# A nanobody interface on an F420 reductase

The starting design was a 124-residue nanobody directed at NADPH-dependent F420 reductase from Methanofollis.

Target sequence, possibly a single domain: MKVGIIGGTGGIGQGMALRLSQNHTVYIGSRKEEKAQAACEMCGYALKVLGLPFDLNPTTNQGVVDESEIVVFSIPAENLERTIDSLTGLEGKTIVSLMNPMVRTDYFKYNPPEDGSAALKLQKLLPDSKIVAAFNNIPAGKWQKLSEPLDYSVCVCSDDEDAKEKVIELVNTISELEAVNAGPLAVSPYIEAITPLVINIARFSKKRDVGVYFK

Starting nanobody: QVQLQESGGGLVQAGDSLRLSCAASGRTFSKYAMGWFRQAPGKEREFVAGINSNSRRTHYADFVKGRFTISRDNVKNTVYLQMNSLKPEDTAVYYCAAVRLGDDDDDDGLPVYWGQGTQVTVSS

The predicted pose of the binder on its target:
């Protein structure tokens, strides 16, 4: 599959690129193409040291939209509208939302927009796009830990059945990950809320890399 | 973060052998996959050899053709490149590389750490 990552030069974006590029054509997007080039070069060197195959392609965020079957938004939620406004060709695209709106007080609180979740807000902003919530609950630090197992469940939900199945297939190509169909996009608040819960568990139980696995 | 220092480079004749060493310090060496890259003047840096953190898996570029062997000593925190049957086209700066495969304390997200390089020159 052709998978592109909007804002793909960050830690999670590079970690996803390291894992997905082993079995897919991956595009790393950035506002500045030179940053995407540096990220692809660094990820490529790491994968070569590990003796792993890869297909990494630096481009702009618009290049990601133009080239990709699946577009992953790996950007802060506060930049979402500005990013959407800067892009063309999002109609009909399968777009992955991994956003977890939350605020920190004495503990982490789920903080959804009025629409009910970040994914539901994204679907409202892009009514002609196929929004899929996925990858929300993998601990950020685990993405780049290629020598450790990534044995978590990935809840996948969407109102578009074909887009949901495509993302489920994508998840299941990552070693040790298991996609679970969580139903319609209306379920996304539950998925997004898991992340502040597991962060609180890690903090108050003094654990690392807390995630979920459904048996 | 890991700090890397290469040694063992030099000038040799075609057909000779050299052993490169890369000493690692700073962080737990056993959590790193290690590799060697090389860069000749006017060329891109190219992969030579890699060894996974558990010392059981090695990987080599096709041009190596069995002439080089990568190994590691997790007690001495050192990775080695034994280079045999050297050819003039092996002339390059050789860089040690470390791939840190996860630590929640490191927020840089940098996938590869590099040494300073050591020059290998093979004359005809």
């Amino acid at each position: 599959m052709k998978v592109g990552i909007i804002g793909g030069t960050g830690g999670i974006g590079q970690g996803m690129a390291l894992r997905l590029s082993q079995n897919h054509t991956v595009y790393i997007g950035s506002r500045k193409e030179e940053k995407a080039q540096a990220a692809c070069e660094m990820c490529g060197y790491a994968l070569k040291v590990l003796g792993l195959p890869f297909d990494l392609n630096p481009t702009t965020n618009q290049g990601v939209v133009d080239e990709s079957e699946i577009v992953v938004f790996s950007i802060p939620a506060e930049n979402l509208e500005r990013t959407i406004d800067s892009l063309t060709g999002l109609e009909g695209k399968t777009i992955v939302s991994l956003m977890n709106p939350m605020v920190r007080t004495d503990y982490f609180k789920y903080n959804p927009p009025e629409d009910g979740s970040a994914a539901l807000k994204l679907q409202k902003l892009l009514p002609d796009s196929k929004i899929v919530a996925a990858f929300n609950n993998i601990p950020a630090g685990k993405w780049q830990k290629l020598s450790e197992p990534l044995d978590y469940s990935v809840c996948v939900c969407s109102d578009d059945e074909d887009a949901k199945e495509k993302v489920i297939e994508l998840v299941n190509t990552i070693s040790e990950l298991e996609a679970v169909n969580a139903g319609p996009l209306a379920v996304s608040p539950y998925i997004e809320a898991i992340t502040p819960l597991v962060i609180n568990i890690a903090r108050f139980s003094k654990k690392r890399d807390v995630g979920v696995y459904f048996k | 973060q890991v700090q890397l220092q290469e040694s063992g480079g030099g000038l040799v004749q075609a057909g000779d052998s050299l052993r490169l060493s890369c000493a690692a310090s700073g962080r737990t060496f056993s959590k790193y996959a290690m590799g060697w890259f090389r860069q000749a003047p006017g060329k891109e840096r190219e992969f030579v050899a890699g060894i996974n953190s558990n010392s059981r898996r090695t990987h080599y570029a096709d041009f190596v053709k069995g002439r080089f062997t990568i190994s590691r000593d997790n007690v001495k925190n050192t990775v080695y490149l034994q280079m045999n049957s050297l050819k003039p086209e092996d002339t390059a700066v050789y860089y040690c590389a470390a791939v840190r495969l996860g630590d929640d304390d490191d927020d840089d997200g940098l996938p590869v750490y590099w040494g300073q390089g050591t020059q290998v020159t093979v004359s005809s």

The nanobody sat against a helical stretch of the target running from M42 to L50. Its framework residues F37, F47 and W114 covered target Y45, K48 and V49, while H59 in CDR2 met target G51. From CDR3, V99 lay against target A46, V49 and L50, residues 110 to 112 gathered around target M42, and L101 reached target S147 in a loop.

All structures and outcomes here were computed from models of the interface, and none was measured. Numbering is sequential along each chain and follows no antibody scheme. Every mutation was made in the nanobody, on the best design so far, called the current lead.

## CDR3 and CDR2 against the helix and loop

The L110V mutant was predicted to outperform the starting design, and it became the current lead. The leucine had rested on target M42, whereas the shorter valine only grazed target Q144. That apparent loss of contact did not explain the gain.

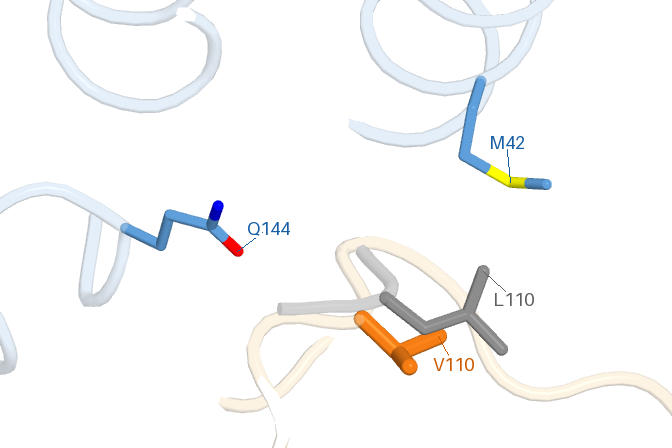
L110V beside target M42 and Q144, with the old side chain gray, the new one orange and target residues blue. These views use one predicted model apiece and draw its polar contacts as dashes; some don't hold up in repeat predictions, and the text doesn't count them.

Together, I51Y, D103T, D108N and V112L tightened the modelled hold on the target, and all four were carried forward. Binder D103 had formed a salt bridge with target K145 but also lay near the like-charged target D209. Threonine gave up both interactions and made backbone hydrogen bonds with target E148 and R208.

Binder L112 kept target M42 and Y45 but lost A46. Position 51 still only brushed target V49, and position 108 still had no lasting partner. Elsewhere, binder N52 gained packing and a hydrogen bond to the backbone of target L50, and binder N54 settled against target S147. Relief of charge repulsion may have helped, but no single mutation could be credited.

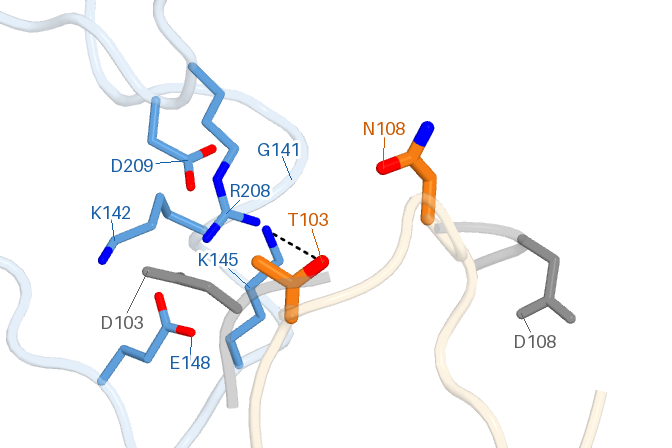
D103T and D108N, shown with target K145, E148, R208 and D209.

Under G50L, predicted binding was far worse, and the current lead stayed. The binder's glycine had just touched target V49, and with leucine there the complex could not be modelled reliably. Glycine has no side chain, so the likely reading was that the close approach of the helix left no room for one this large.

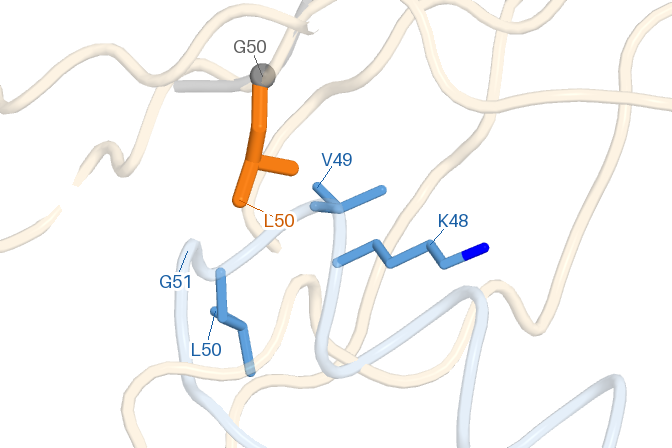
G50L laid onto the earlier design's pose, beside target K48, V49, L50 and G51.

Predicted engagement of the target waned sharply with N54R, V99S, T103D and N108Y, and the set was dropped. No dependable binding arrangement emerged, so there were no new contacts to inspect. Binder N54 had lain on target S147, T103 had bonded to target E148 and R208, and N108 had been free. V99 had covered target A46, V49 and L50, a nonpolar patch that a small polar serine would suit poorly. That made V99S a plausible culprit, though it was not isolated.

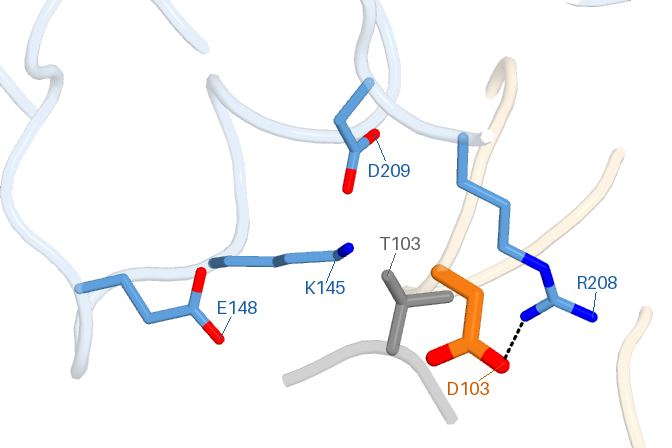
T103D, shown with target K145, E148, R208 and D209.

## Around target L50 and the neighbouring loop

Following A33I, Y51W, V99I and G102H, the nanobody was expected to bind far less tightly, and none was kept. Binder I33 pressed on target V49 and L50, which alanine had only skimmed, while I99 lost target L50. W51 remained marginal, and H102 leaned on target K145, which glycine had hardly reached.

The nanobody also shifted. Binder F47 gained packing on target V49 and V110 a backbone hydrogen bond to target Q14, but N52 lost its bond to target L50 and L101 its bonds to target S147. Added bulk may have pushed the surfaces out of register.

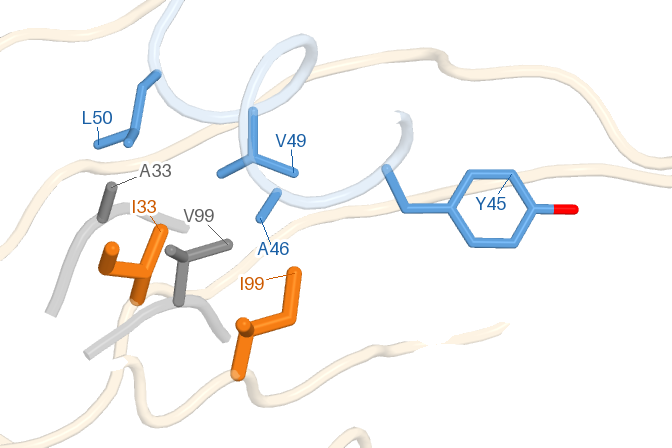
V99I and A33I, shown with target Y45, A46, V49 and L50.

With V99F, G102V, T103D and V110L, computed binding went down steeply, so the current lead stood. Binder F99 kept target A46 and L50 but traded V49 for L146. V102 made only glancing contact, much as glycine had, and L110 returned to target M42. D103 formed salt bridges with target K145 and R208, again close to target D209, while binder L101 lost a backbone hydrogen bond with target S147. New salt bridges were thus no guarantee of improvement, although the damage could not be assigned to any one mutation.

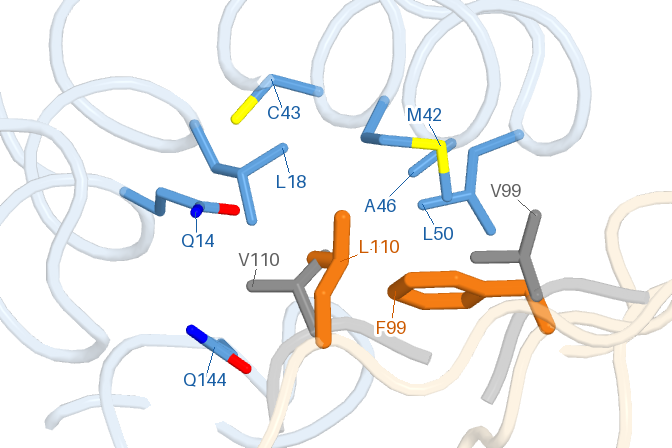
V99F and V110L, shown with target Q14, L18, M42, C43, A46, L50 and Q144.

The mutant carrying A33P and P111K outperformed the current lead in the predictions and replaced it. Binder P33 nestled against target L50, where alanine had made slight contact. K111 had no stable partner, whereas the proline had grazed target Q144.

The contacts around them rearranged. Binder L101 and T103 gave up hydrogen bonds to target S147 and E148, respectively, but L101 now lay on target L146, G102 bonded through its backbone to target Q144, and F47 rested on target V49. Proline restricts the backbone, so adding one to CDR1 and removing one from CDR3 may have reseated the loops. The two effects were not separated.

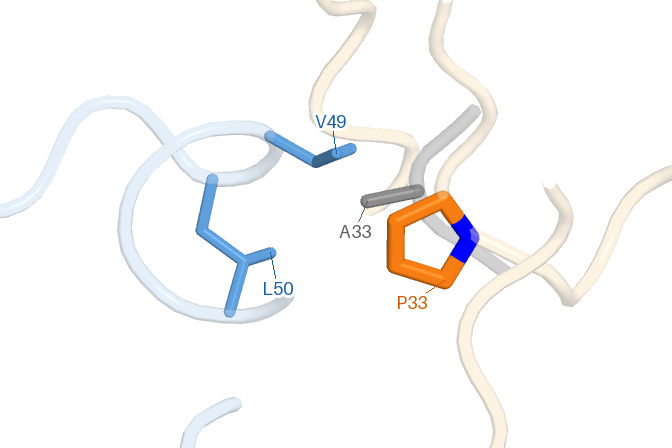
A33P beside target V49 and L50.

L101A loosened the predicted hold and was discarded. Leucine had lain against target Q144 and L146, whereas alanine scarcely reached Q144. Binder V110 also lost its contact with target C43. This single mutation suggested that the leucine both covered the target loop and helped support the rest of CDR3.

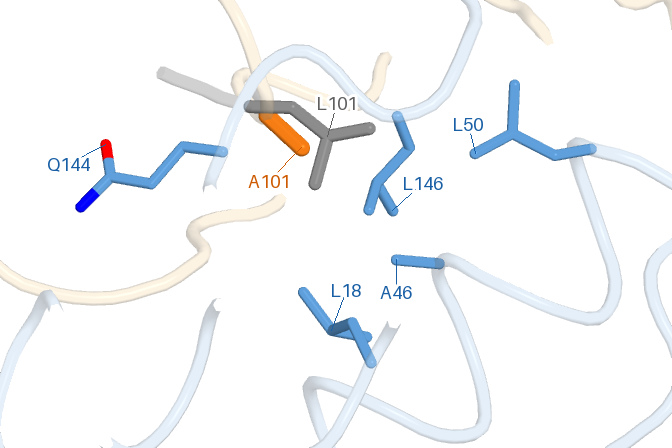
L101A, shown with target L18, A46, L50, Q144 and L146.

## CDR3 near target Q14 and M42

Under G109R, predicted binding was essentially unaffected, and the glycine stayed. It had lightly touched target Q14 and Q144, while arginine lay along Q14 and hydrogen-bonded to the backbone of target T9. The cost of ordering a long, flexible side chain may have cancelled those gains.

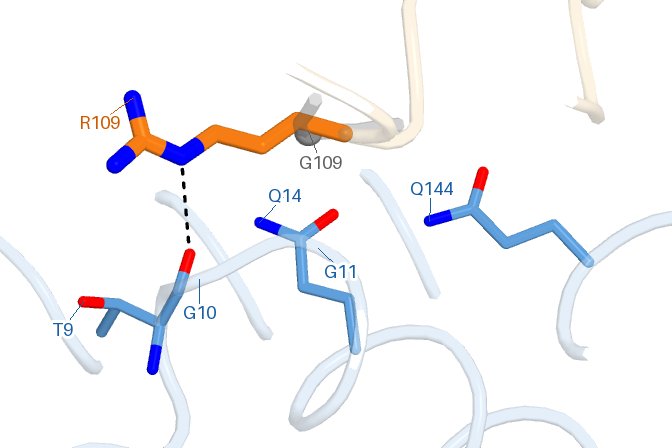
G109R, shown with target T9, G10, G11, Q14 and Q144.

Modelled engagement persisted about unchanged with L112V, so leucine was retained. Both side chains sat on target M42 and Y45, and either branched nonpolar residue seemed sufficient. This hinted that V112L had not driven the earlier four-mutation gain, although the background had since changed.

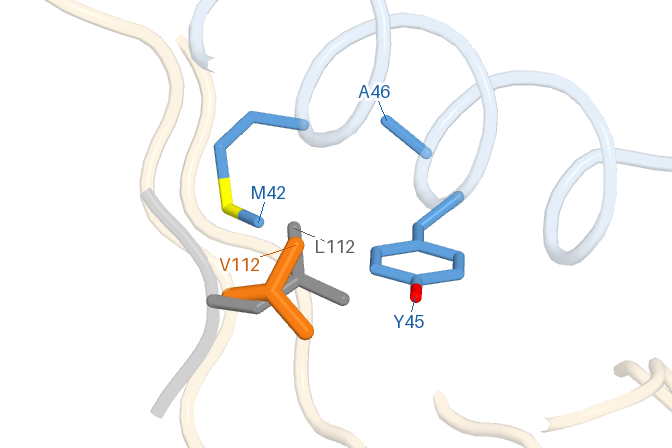
L112V beside target M42, Y45 and A46.

Following G109P, the nanobody was expected to bind about as tightly as the current lead, which remained in place. Proline fitted against target G11, Q14 and Q144, making more contact than glycine had. However, binder G102 lost its hydrogen bond to target Q144, and V110 lost both its bond to target Q14 and its packing on target L18. Gains and losses appeared to balance.

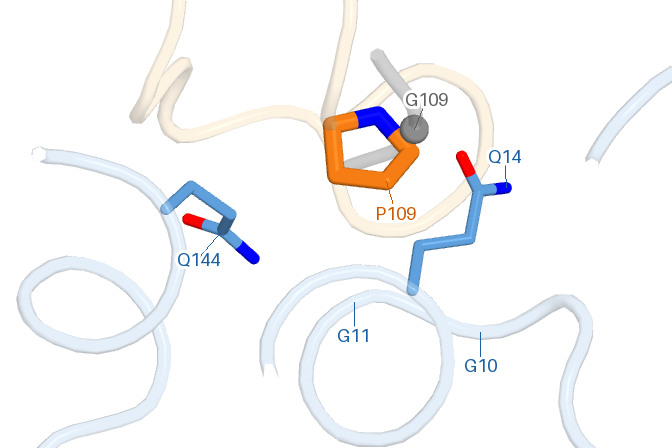
G109P, shown with target G10, G11, Q14 and Q144.

With L101R and V110K, computed binding went down, and neither was kept. In the current lead, binder V110 lay against target L18, M42 and C43 and made a backbone hydrogen bond to target Q14. Lysine held no lasting contact. R101 only brushed target K145 and E148, abandoning the leucine's place on Q144 and L146.

The nanobody moved, bringing its E44 near the like-charged target E41 and costing H59 its hydrogen bond to target L50. Charged side chains probably suited these largely nonpolar sites poorly, though the pair was only tested together.

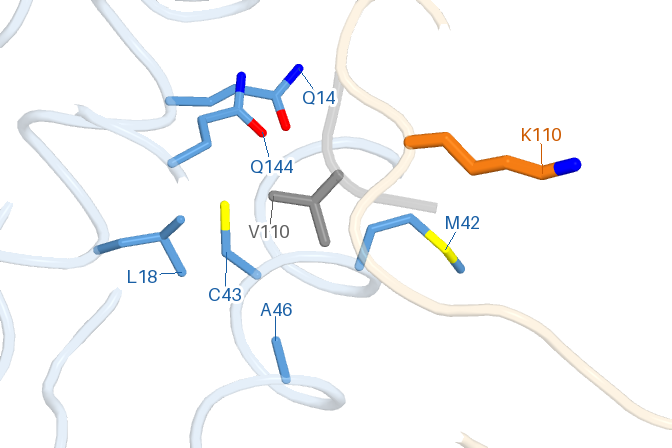
V110K, shown with target Q14, L18, M42, C43, A46 and Q144.

## CDR2 and the rim of the interface

The N52T mutant was predicted to roughly match the current lead and was not adopted. Threonine kept the asparagine's packing on target L50 but lost the hydrogen bond to its backbone. That bond therefore seemed dispensable.

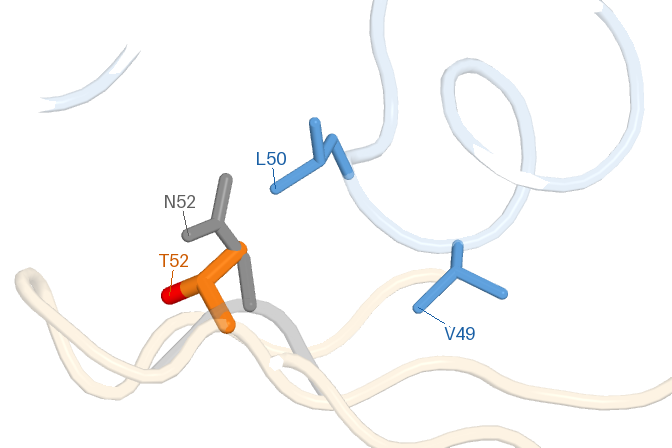
N52T beside target V49 and L50.

G50I made the modelled hold far looser and was rejected. As with leucine, no credible placement was found once a bulky side chain replaced the binder's glycine beside target V49. The agreement supported the inference that this position needed to leave space.

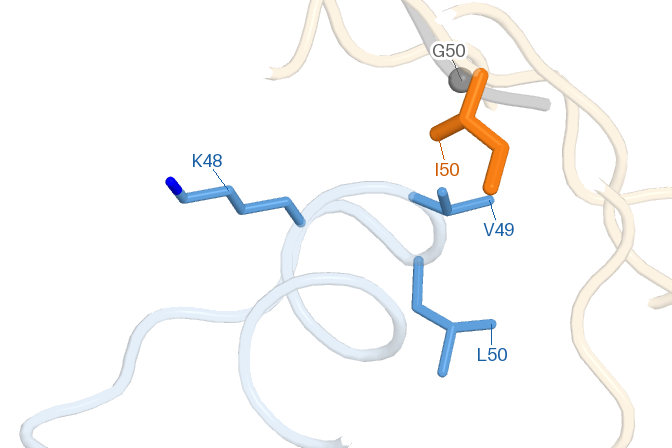
G50I laid onto the earlier design's pose, beside target K48, V49 and L50.

Under P33A, N54R, N108Y and G109R, predicted binding was worse, and the current lead stayed. Binder A33 and R54 still met target L50 and S147, respectively. Y108 went beyond the asparagine's light touch, lying on target A140 and G141 and making a backbone hydrogen bond with Q144. R109 only skimmed the target around T9 and Q14.

Binder H59 switched its hydrogen bond from target L50 to K48, F47 lost packing on target V49, and G102 lost its bond to target Q144. The last two contacts had arrived with A33P and P111K, which was consistent with a role for P33 without proving it.

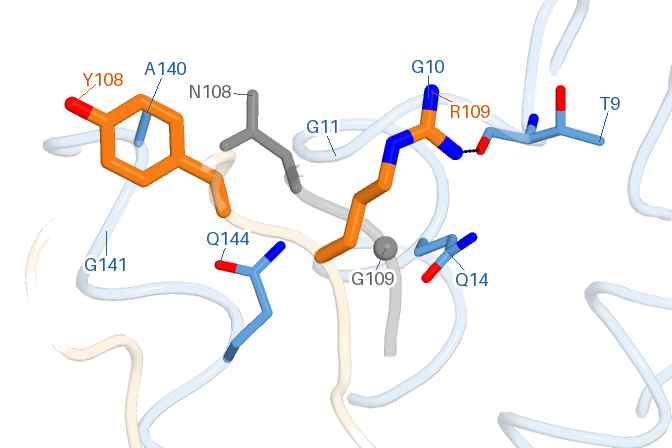
N108Y and G109R, shown with target T9, Q14, A140, G141 and Q144.

Predicted engagement held about steady with H59E, and histidine was retained. It had covered target L50 and G51 and hydrogen-bonded to the L50 backbone, whereas glutamate kept only G51. The extra contacts apparently contributed little.

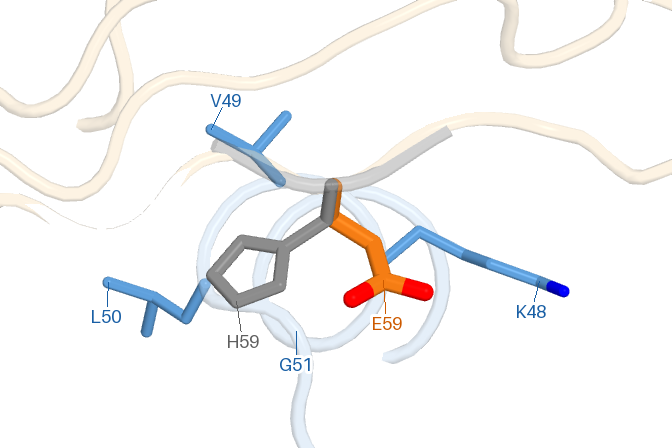
H59E, shown with target K48, V49, L50 and G51.

Following G109R and L112V together, the nanobody was expected to bind about as tightly as the current lead, so the pair was left out. Binder R109 again reached target T9 and Q14, and V112 kept target M42 and Y45. Two individually neutral mutations stayed neutral in combination.

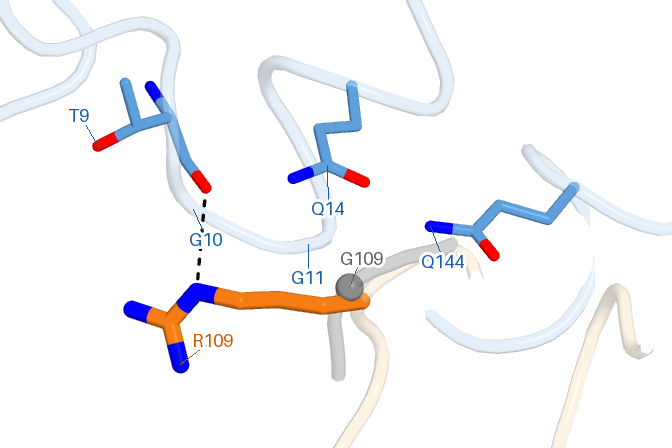
G109R, shown with target T9, G10, G11, Q14 and Q144.

## What the target wanted from a binder

The best design carried A33P, I51Y, D103T, D108N, L110V, P111K and V112L. It was predicted to bind far better than the start, with a confidently modelled interface.

Final nanobody: QVQLQESGGGLVQAGDSLRLSCAASGRTFSKYPMGWFRQAPGKEREFVAGYNSNSRRTHYADFVKGRFTISRDNVKNTVYLQMNSLKPEDTAVYYCAAVRLGTDDDDNGVKLYWGQGTQVTVSS

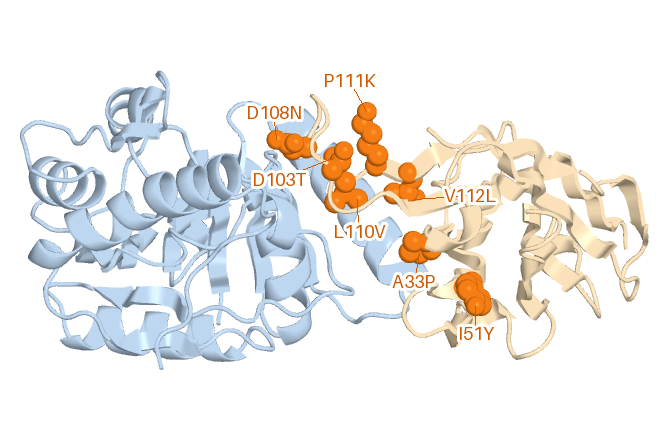
The whole final complex, with the target pale blue, the binder pale orange and side chains that differ from the start as orange spheres.

The predictions favored nonpolar cover for the target helix. Binder F37, F47 and W114, which were never varied, supplied aromatic surfaces for target Y45, K48 and V49. Binder P33 met target L50, V99 fitted target A46 and V49, and either leucine or valine at 112 served target M42 and Y45. Beside the helix, the models preferred leucine at binder 101 for target Q144 and L146, and valine at 110 for target L18, M42 and C43. Backbone hydrogen bonds from binder G102 and V110 tied CDR3 to target Q144 and Q14.

The clearest things to avoid were bulk at binder G50 and trimming L101 to alanine. Replacing V99 or G102, restoring D103, and placing positive charges at 101 and 110 also accompanied predicted losses, but only within combinations. Binder positions 52, 59 and 109 tolerated the single substitutions tried without gaining from them. Overall, the predictions favored a close nonpolar fit over additional polar contacts at the rim.